A nanobody against the flagellar protein FliT

We began with a 116-residue nanobody, modelled with its three CDR loops against two helical stretches of FliT, a flagellar protein from Oceanidesulfovibrio, and its framework beside the target's N-terminal tail.

The target sequence was: MPSADPETLLNHALDVADRELAFLMEGQVDEAAALAEDRAQLIEGAWKAGTLQELKPLREKLVQLQSMQGRLTEEARKLHAQVRDELARSRQESRRHAGYGNSLKTTPSFTRFLSKRG

The starting nanobody was: EVQLVESGGGLVQAGGSLRLSCAASGSIYRIILNGWYRQAPGKQRVVVASIVGKSVTRYSNSVKGRFTISRDNAKNTVYLQMNSLKPEDTAVYYCWLFTRAFPEYWGQGTQVTVSS

Predicted structure:
Amino acid sequence: MPSADPETLLNHALDVADRELAFLMEGQVDEAAALAEDRAQLIEGAWKAGTLQELKPLREKLVQLQSMQGRLTEEARKLHAQVRDELARSRQESRRHAGYGNSLKTTPSFTRFLSKRG
Amino acid sequence: EVQLVESGGGLVQAGGSLRLSCAASGSIYRIILNGWYRQAPGKQRVVVASIVGKSVTRYSNSVKGRFTISRDNAKNTVYLQMNSLKPEDTAVYYCWLFTRAFPEYWGQGTQVTVSS
């Protein structure tokens, strides 16, 4: 039975990386994270399925994937910094508001930025 | 285990359309990559179209612009809409998937015949 060759898996990993980057740049973190998981599995699948001889001619694709990993990490870091800054502003606004009333007790959760636990 | 069942093949005149479906059943892990291969008489099985997630698609040059792959994750079903069919599209079409559990699964195939 034929099976997906490493090149097919890596080609898809590159396409996924491009789409993942687009989602990150649009601020769509959940969509990017799902694709990041898929990309990791495609690369692992190619690595497990390919012998060194099959993977050697695919070196340029592997270099491209490494470069995209760096770019994806940078965009994710920028988004995390943006959320952290917005949260710090929210806390500063809460302290000013609580200064009128009292800032003792309850700290708001991160419900609207990255999580919905609360 | 996973089974793939293709449907929607048949005989159609050139210029016509068919929609293939491939339903996955059994113990299904996360499907990462779904695809369609085809095998014409006397030729090797070749990739026609494939999809990762809901929107990351790839097509062979011979079908680009005429075929569209899509997936309904709730039904574990992948579709291939085939428009502007040509006699050279005549083949057995095989559904294929790659899962997180790491064996590949193949359907039995469905015949598509395009008459002149």

With each chain numbered sequentially, not by an antibody scheme, CDR1 sat near the target's Asp38 and Leu42, while CDR2 lay along His12, Asp15, Val16 and Arg19. CDR3 reached from the target's Gly45 and Lys48 to Ala4 in the tail. Every structure and every effect on binding here was computed, not measured. Each step made substitutions in the best design so far, which I'll call the baseline.

The first step changed Leu33 to Pro, Val56 to Ser and Phe102 to Tyr. On the target, the leucine had touched His12 and Leu42, the valine Asp15, Val16 and Arg19, and the phenylalanine Gly45 and Lys48. For this trio, predicted binding was lower. No reliable pose emerged, but proline may have distorted CDR1, and serine offered less surface for packing.

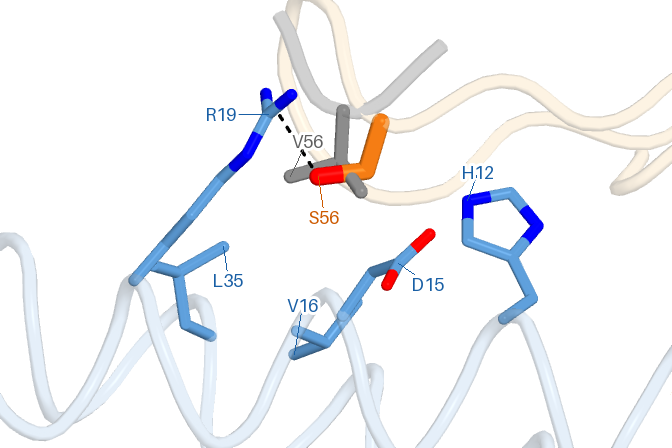
Val56 to Ser, with the old side chain gray, the new one orange, and target residues including Asp15, Val16 and Arg19 blue. Each close-up shows one of several predicted models, with close polar atoms joined by dashes; the discussion ignores those that don't recur across predictions.

Next came Arg30 to Phe, Ser50 to Tyr and Glu104 to Leu. The arginine had formed a salt bridge with target Asp38, while the serine and glutamate had hydrogen-bonded to target His12 and the Ala4 backbone, respectively. The binder bearing these substitutions was predicted to engage FliT less tightly than the baseline did. Its placement was uncertain, though trading polar partners for bulky, greasier groups was a plausible cost.

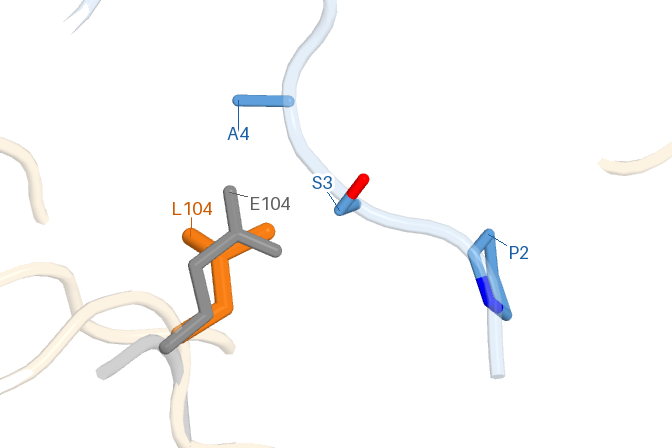
Glu104 to Leu, overlaid on the baseline pose beside target Pro2, Ser3 and Ala4.

The third step took Arg30 to Lys, Thr57 to Ser and Arg58 to Ile. Binder Arg30 had paired with target Asp38. The threonine had grazed target Asp15, while binder Arg58 had salt-bridged that aspartate and contacted target Asn11 and His12. In this variant, the modelled bond with the target was weaker than in the baseline. The new contacts were unclear, but isoleucine had no charge to offer the aspartate.

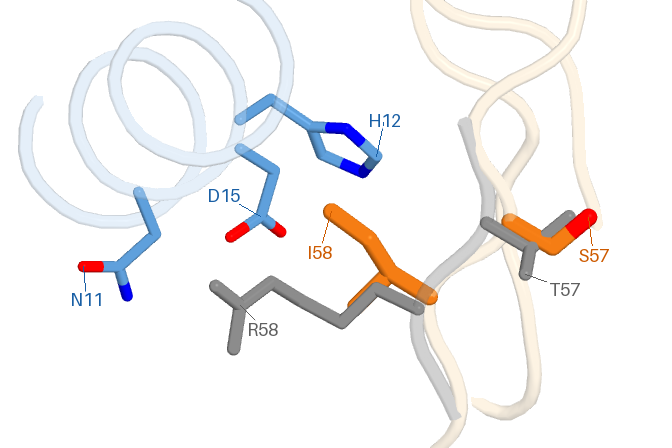
Arg58 to Ile and Thr57 to Ser, overlaid on the baseline pose near target Asn11, His12 and Asp15.

Then came Ser50 to Ala, Thr57 to Ile and Phe102 to Trp. On the target, the serine had hydrogen-bonded to His12, the threonine had brushed Asp15, and the phenylalanine had covered Gly45 and Lys48. For these substitutions, computed binding fell. Without a dependable pose, the missing serine hydroxyl and the larger ring both remained suspects.

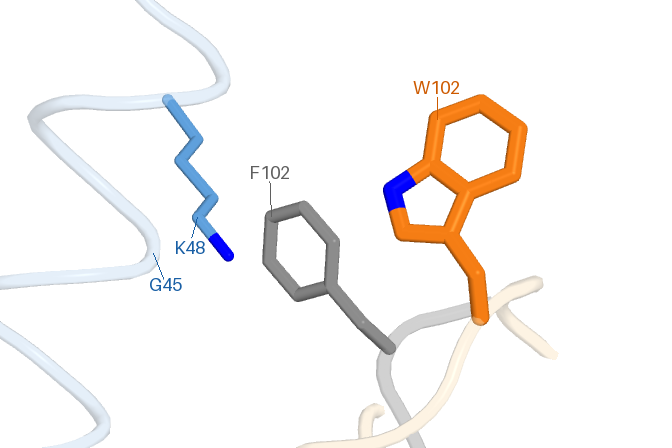
Phe102 to Trp, superimposed on the baseline pose by target Gly45 and Lys48.

Step five changed Ser50 to Gly, Thr57 to Arg and Phe98 to Gly. The first two had met target His12 and, faintly, Asp15, and the phenylalanine had rested on target Leu42 and Gly45. This binder was expected to hold the target less tightly than the baseline. It could not be placed with confidence, but removing a whole aromatic ring probably left a hollow over a hydrophobic patch.

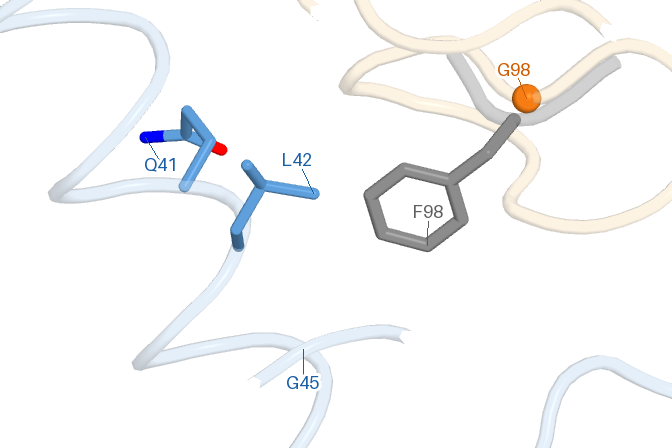
Phe98 to Gly, overlaid on the baseline pose with target Gln41, Leu42 and Gly45.

The sixth step stayed within CDR2, with Ser55 to Tyr and Thr57 to Leu. The old residues had only skimmed target Arg19 and Asp15, respectively. In this variant, the predicted association was weaker than in the baseline. No trustworthy pose resulted, and such faint original contacts did not explain the loss.

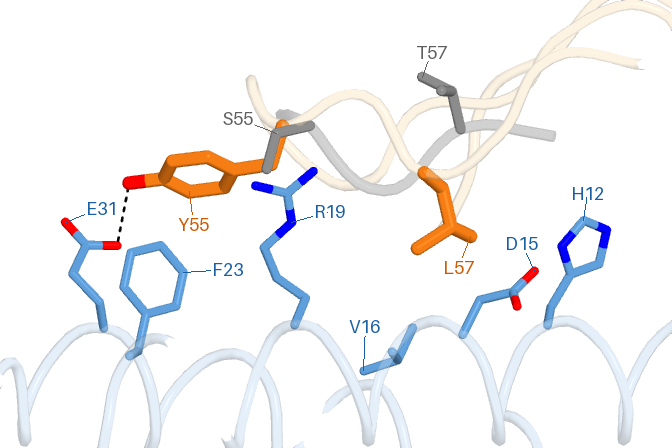
Thr57 to Leu and Ser55 to Tyr, with target residues including Asp15, Arg19 and Phe23.

Step seven combined Ser50 to Ala, Val56 to Trp and Phe102 to Leu. Their partners on the target had been, in turn, His12, the patch of Asp15, Val16 and Arg19, and Gly45 with Lys48. For this combination, modelled binding was lower. The geometry was unresolved, though tryptophan may have been too large for the valine's place, and the serine hydroxyl was again absent.

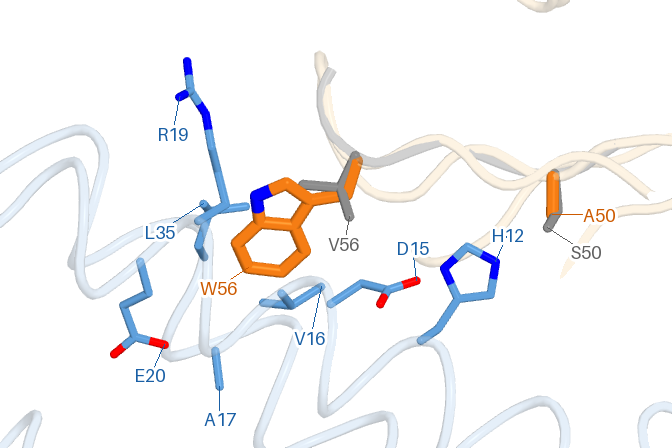
Val56 to Trp and Ser50 to Ala, superimposed on the baseline pose near target His12, Asp15, Val16 and Arg19.

The eighth step brought Arg30 to His, Ser55 to Gln and Thr57 to Pro. The arginine had bridged to target Asp38, and the others had lightly touched target Arg19 and Asp15. The resulting binder was predicted to grip less tightly than the baseline. Its pose was doubtful, but a mostly neutral histidine would be a poor salt-bridge partner, and proline could have strained CDR2.

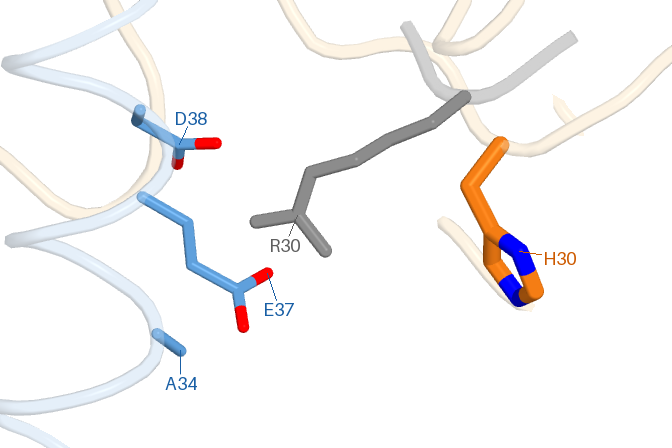
Arg30 to His, overlaid on the baseline pose beside target Ala34, Glu37 and Asp38.

Ile32 to Ser and Arg100 to Asn followed. The isoleucine had nestled against target Asp38, Gln41 and Leu42, whereas the arginine had just reached that same glutamine. In this variant, the computed bond with FliT was weaker than in the baseline. No clear arrangement emerged, although a small polar serine seemed unlikely to replace the isoleucine's packing.

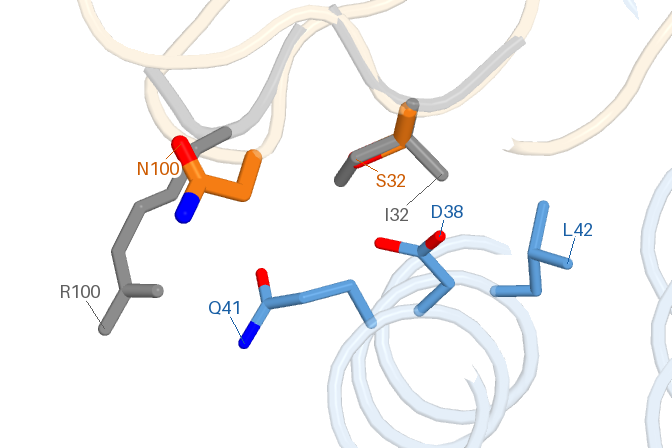
Arg100 to Asn and Ile32 to Ser, laid over the baseline pose with target Asp38, Gln41 and Leu42.

Step ten changed Arg30 to Leu and Phe102 to Leu, replacing the partner of target Asp38 and the ring over target Gly45 and Lys48. For this pair, predicted binding dropped. The new contacts could not be read reliably. Losing the salt bridge was a reasonable explanation, though the two substitutions were not tested separately.

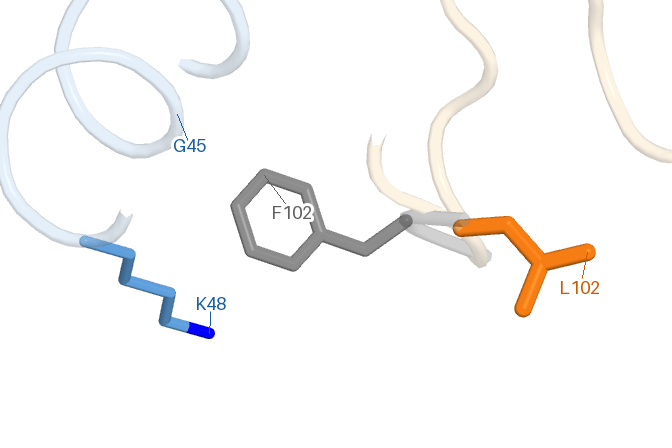
Phe102 to Leu beside target Gly45 and Lys48.

Next were Val56 to Thr, Trp96 to Tyr and Arg100 to Thr. On the target, the valine had leaned on Asp15, Val16 and Arg19, the tryptophan had touched Ala4, and the arginine had grazed Gln41. This binder was modelled as engaging less tightly than the baseline. It had no convincing pose, but a more polar side chain and a smaller ring might each have weakened the packing.

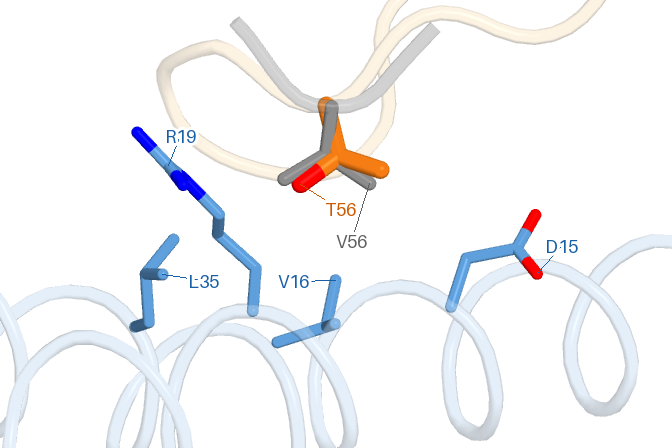
Val56 to Thr, overlaid on the baseline pose among target Asp15, Val16, Arg19 and Leu35.

Step twelve took Ser55 to Lys and Arg58 to Phe. The serine had brushed target Arg19, and the arginine had engaged target Asn11, His12 and Asp15. In this variant, the expected interaction was weaker than in the baseline. Placement was again uncertain. Lysine may have been repelled by the target's arginine, and phenylalanine could not have kept the salt bridge.

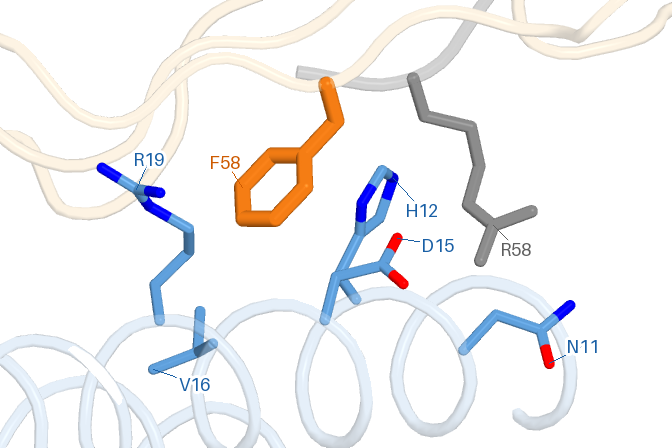
Arg58 to Phe, with target residues including Asn11, His12 and Asp15.

The thirteenth step changed Lys54 to Gly and Val56 to Ile. The lysine had made no lasting contact, while the valine had sat on target Asp15, Val16 and Arg19. For this pair, predicted binding was higher, and the variant became the baseline. Isoleucine kept the same partners, although binder Ser50 stopped packing against target His12, as did binder Val52 against target Asp38. A slightly larger hydrophobic group may have suited this patch better than serine, threonine or tryptophan, but glycine could also have helped by relaxing the loop.

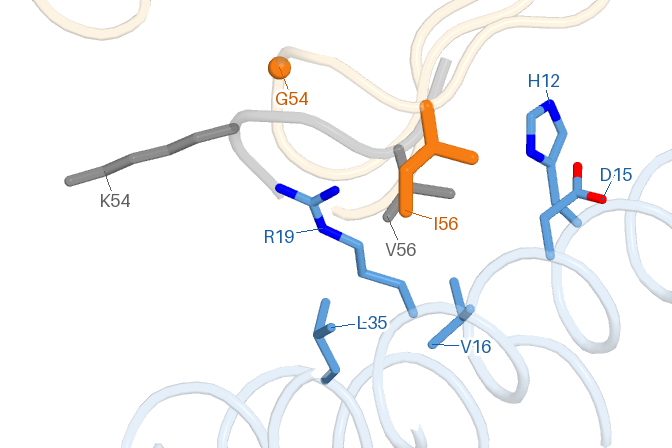
Val56 to Ile and Lys54 to Gly, with target residues including Asp15, Val16 and Arg19.

On that background came Ala101 to Ser, Phe102 to Asn and Glu104 to His, all in CDR3. In this baseline, neither the alanine nor the phenylalanine touched the target consistently, while the glutamate lay against target Ser3 and Ala4 and hydrogen-bonded to the latter's backbone. The binder bearing all three was predicted to engage FliT more tightly than the baseline did, and they were carried forward.

Binder Ser101 found no regular partner, Asn102 skimmed target Gly45 and Lys48, and the histidine rested on target Ala4. In the binder's framework, Tyr37 gained packing and a hydrogen bond with target Asp5. Removing a negative charge near that aspartate may have let the tail settle closer, though no substitution could be credited alone.

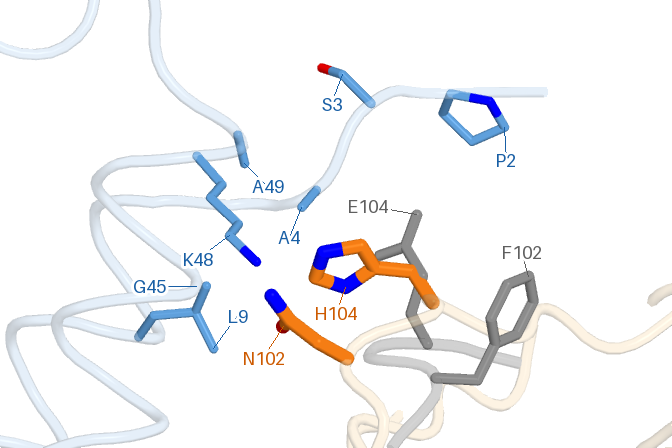
Glu104 to His and Phe102 to Asn, with target residues including Ser3, Ala4, Gly45 and Lys48.

Step fifteen paired Asn34 to Trp with Arg58 to His. The asparagine had lacked a stable target contact, while the arginine had lain along target Asn11, His12 and Asp15, salt-bridging the aspartate. In this variant, the modelled bond was far weaker than in the baseline. The tryptophan found no steady partner, and the histidine only grazed target His12. Binder Val52 gained packing against target Val16, but binder Tyr37 lost its hold on target Asp5. The missing salt bridge might have mattered, or the bulky tryptophan might have displaced its neighbours.

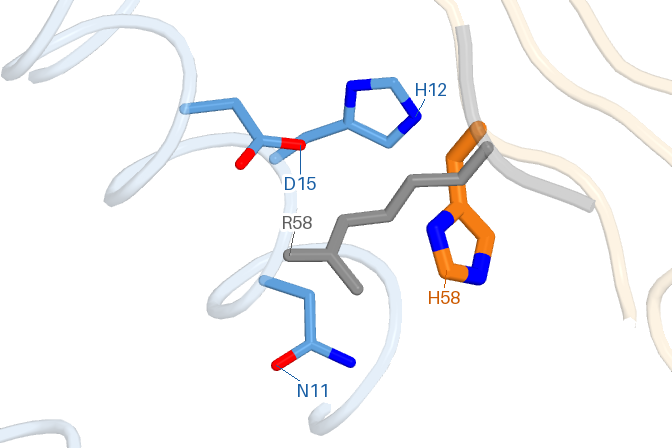
Arg58 to His beside target Asn11, His12 and Asp15.

Step sixteen combined Leu33 to Ala, Arg58 to His and Pro103 to Gln. On the target, the leucine had touched His12 and Leu42, and the arginine Asn11, His12 and Asp15, while the proline had no consistent partner. For this trio, computed binding was far higher, making it the new baseline.

The alanine only brushed target His12, the new histidine packed against it, and the glutamine made no lasting contact. Binder Trp96 now reached target His12 too, while binder Val47 and Asn102 settled against target Thr8 and Lys48, respectively. Packing was lost between binder Tyr37 and target Asp5, and between binder Phe98 and target Gly45. Perhaps the smaller alanine made room for the helix to seat differently. The salt bridge to target Asp15 was evidently dispensable here, which cast suspicion on the tryptophan in the previous step.

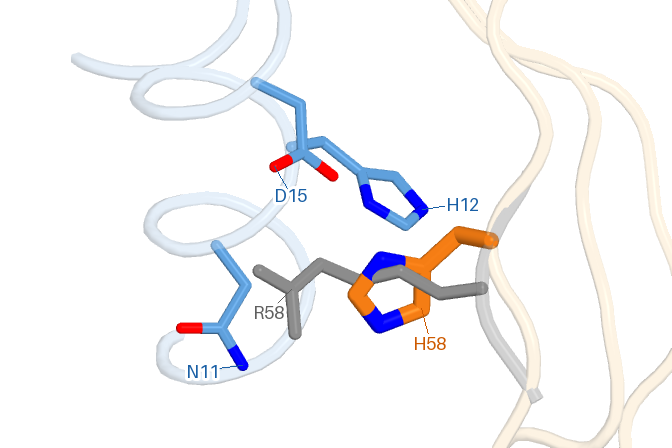
Arg58 to His, shown with target Asn11, His12 and Asp15.

Then came Ile32 to Lys, Val52 to Ser and Gly53 to Tyr. On the target, the isoleucine had pressed against Asp38, Gln41 and Leu42, the valine had met His12 and Val16, and the glycine had skimmed Leu35 and Asp38. This binder was predicted to hold far less tightly than the baseline. No credible pose emerged, but making two hydrophobic contacts polar, while adding a ring where there had been no side chain, probably spoiled the fit.

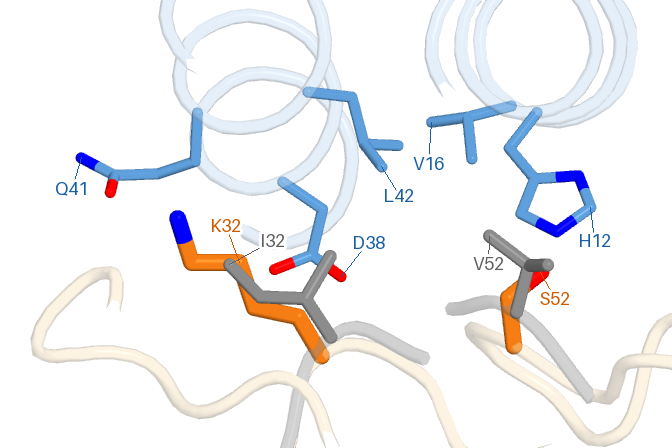
Ile32 to Lys and Val52 to Ser, overlaid on the baseline pose with target His12, Val16, Asp38, Gln41 and Leu42.

The best design was therefore that of step sixteen, with a confidently modelled interface and predicted binding far above the start. It carried Leu33 to Ala, Lys54 to Gly, Val56 to Ile, Arg58 to His, Ala101 to Ser, Phe102 to Asn, Pro103 to Gln and Glu104 to His.

Its sequence was: EVQLVESGGGLVQAGGSLRLSCAASGSIYRIIANGWYRQAPGKQRVVVASIVGGSITHYSNSVKGRFTISRDNAKNTVYLQMNSLKPEDTAVYYCWLFTRSNQHYWGQGTQVTVSS

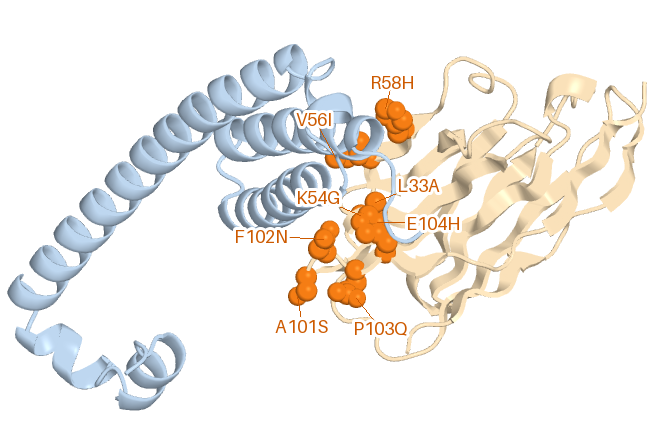
The whole final complex, with the target pale blue, the binder pale orange and the side chains that differ from the start as orange spheres.

So what did this target want? The predictions favored hydrophobic side chains against its helices, with binder Ile32 and Phe98 over target Gln41 and Leu42, and binder Val52 and Ile56 around target Val16. Target His12 was a hub, hydrogen-bonded by binder Ser50 and surrounded by binder Val52, His58 and Trp96, with a small Ala33 nearby. Polar partners completed the helical site, with binder Arg30 salt-bridging target Asp38 and binder Ser55 hydrogen-bonding to target Arg19. The tail was held largely by rings able to hydrogen-bond, the binder's Tyr37, His104 and Trp106.

Because substitutions always came in groups, the cautions remained tentative. On the binder, the predictions favored keeping Arg30 and Ser50, and avoiding polar replacements at 32, 52 and 56, loss of the ring at 98, proline at 33 or 57, and large aromatics at 34, 53 or 56.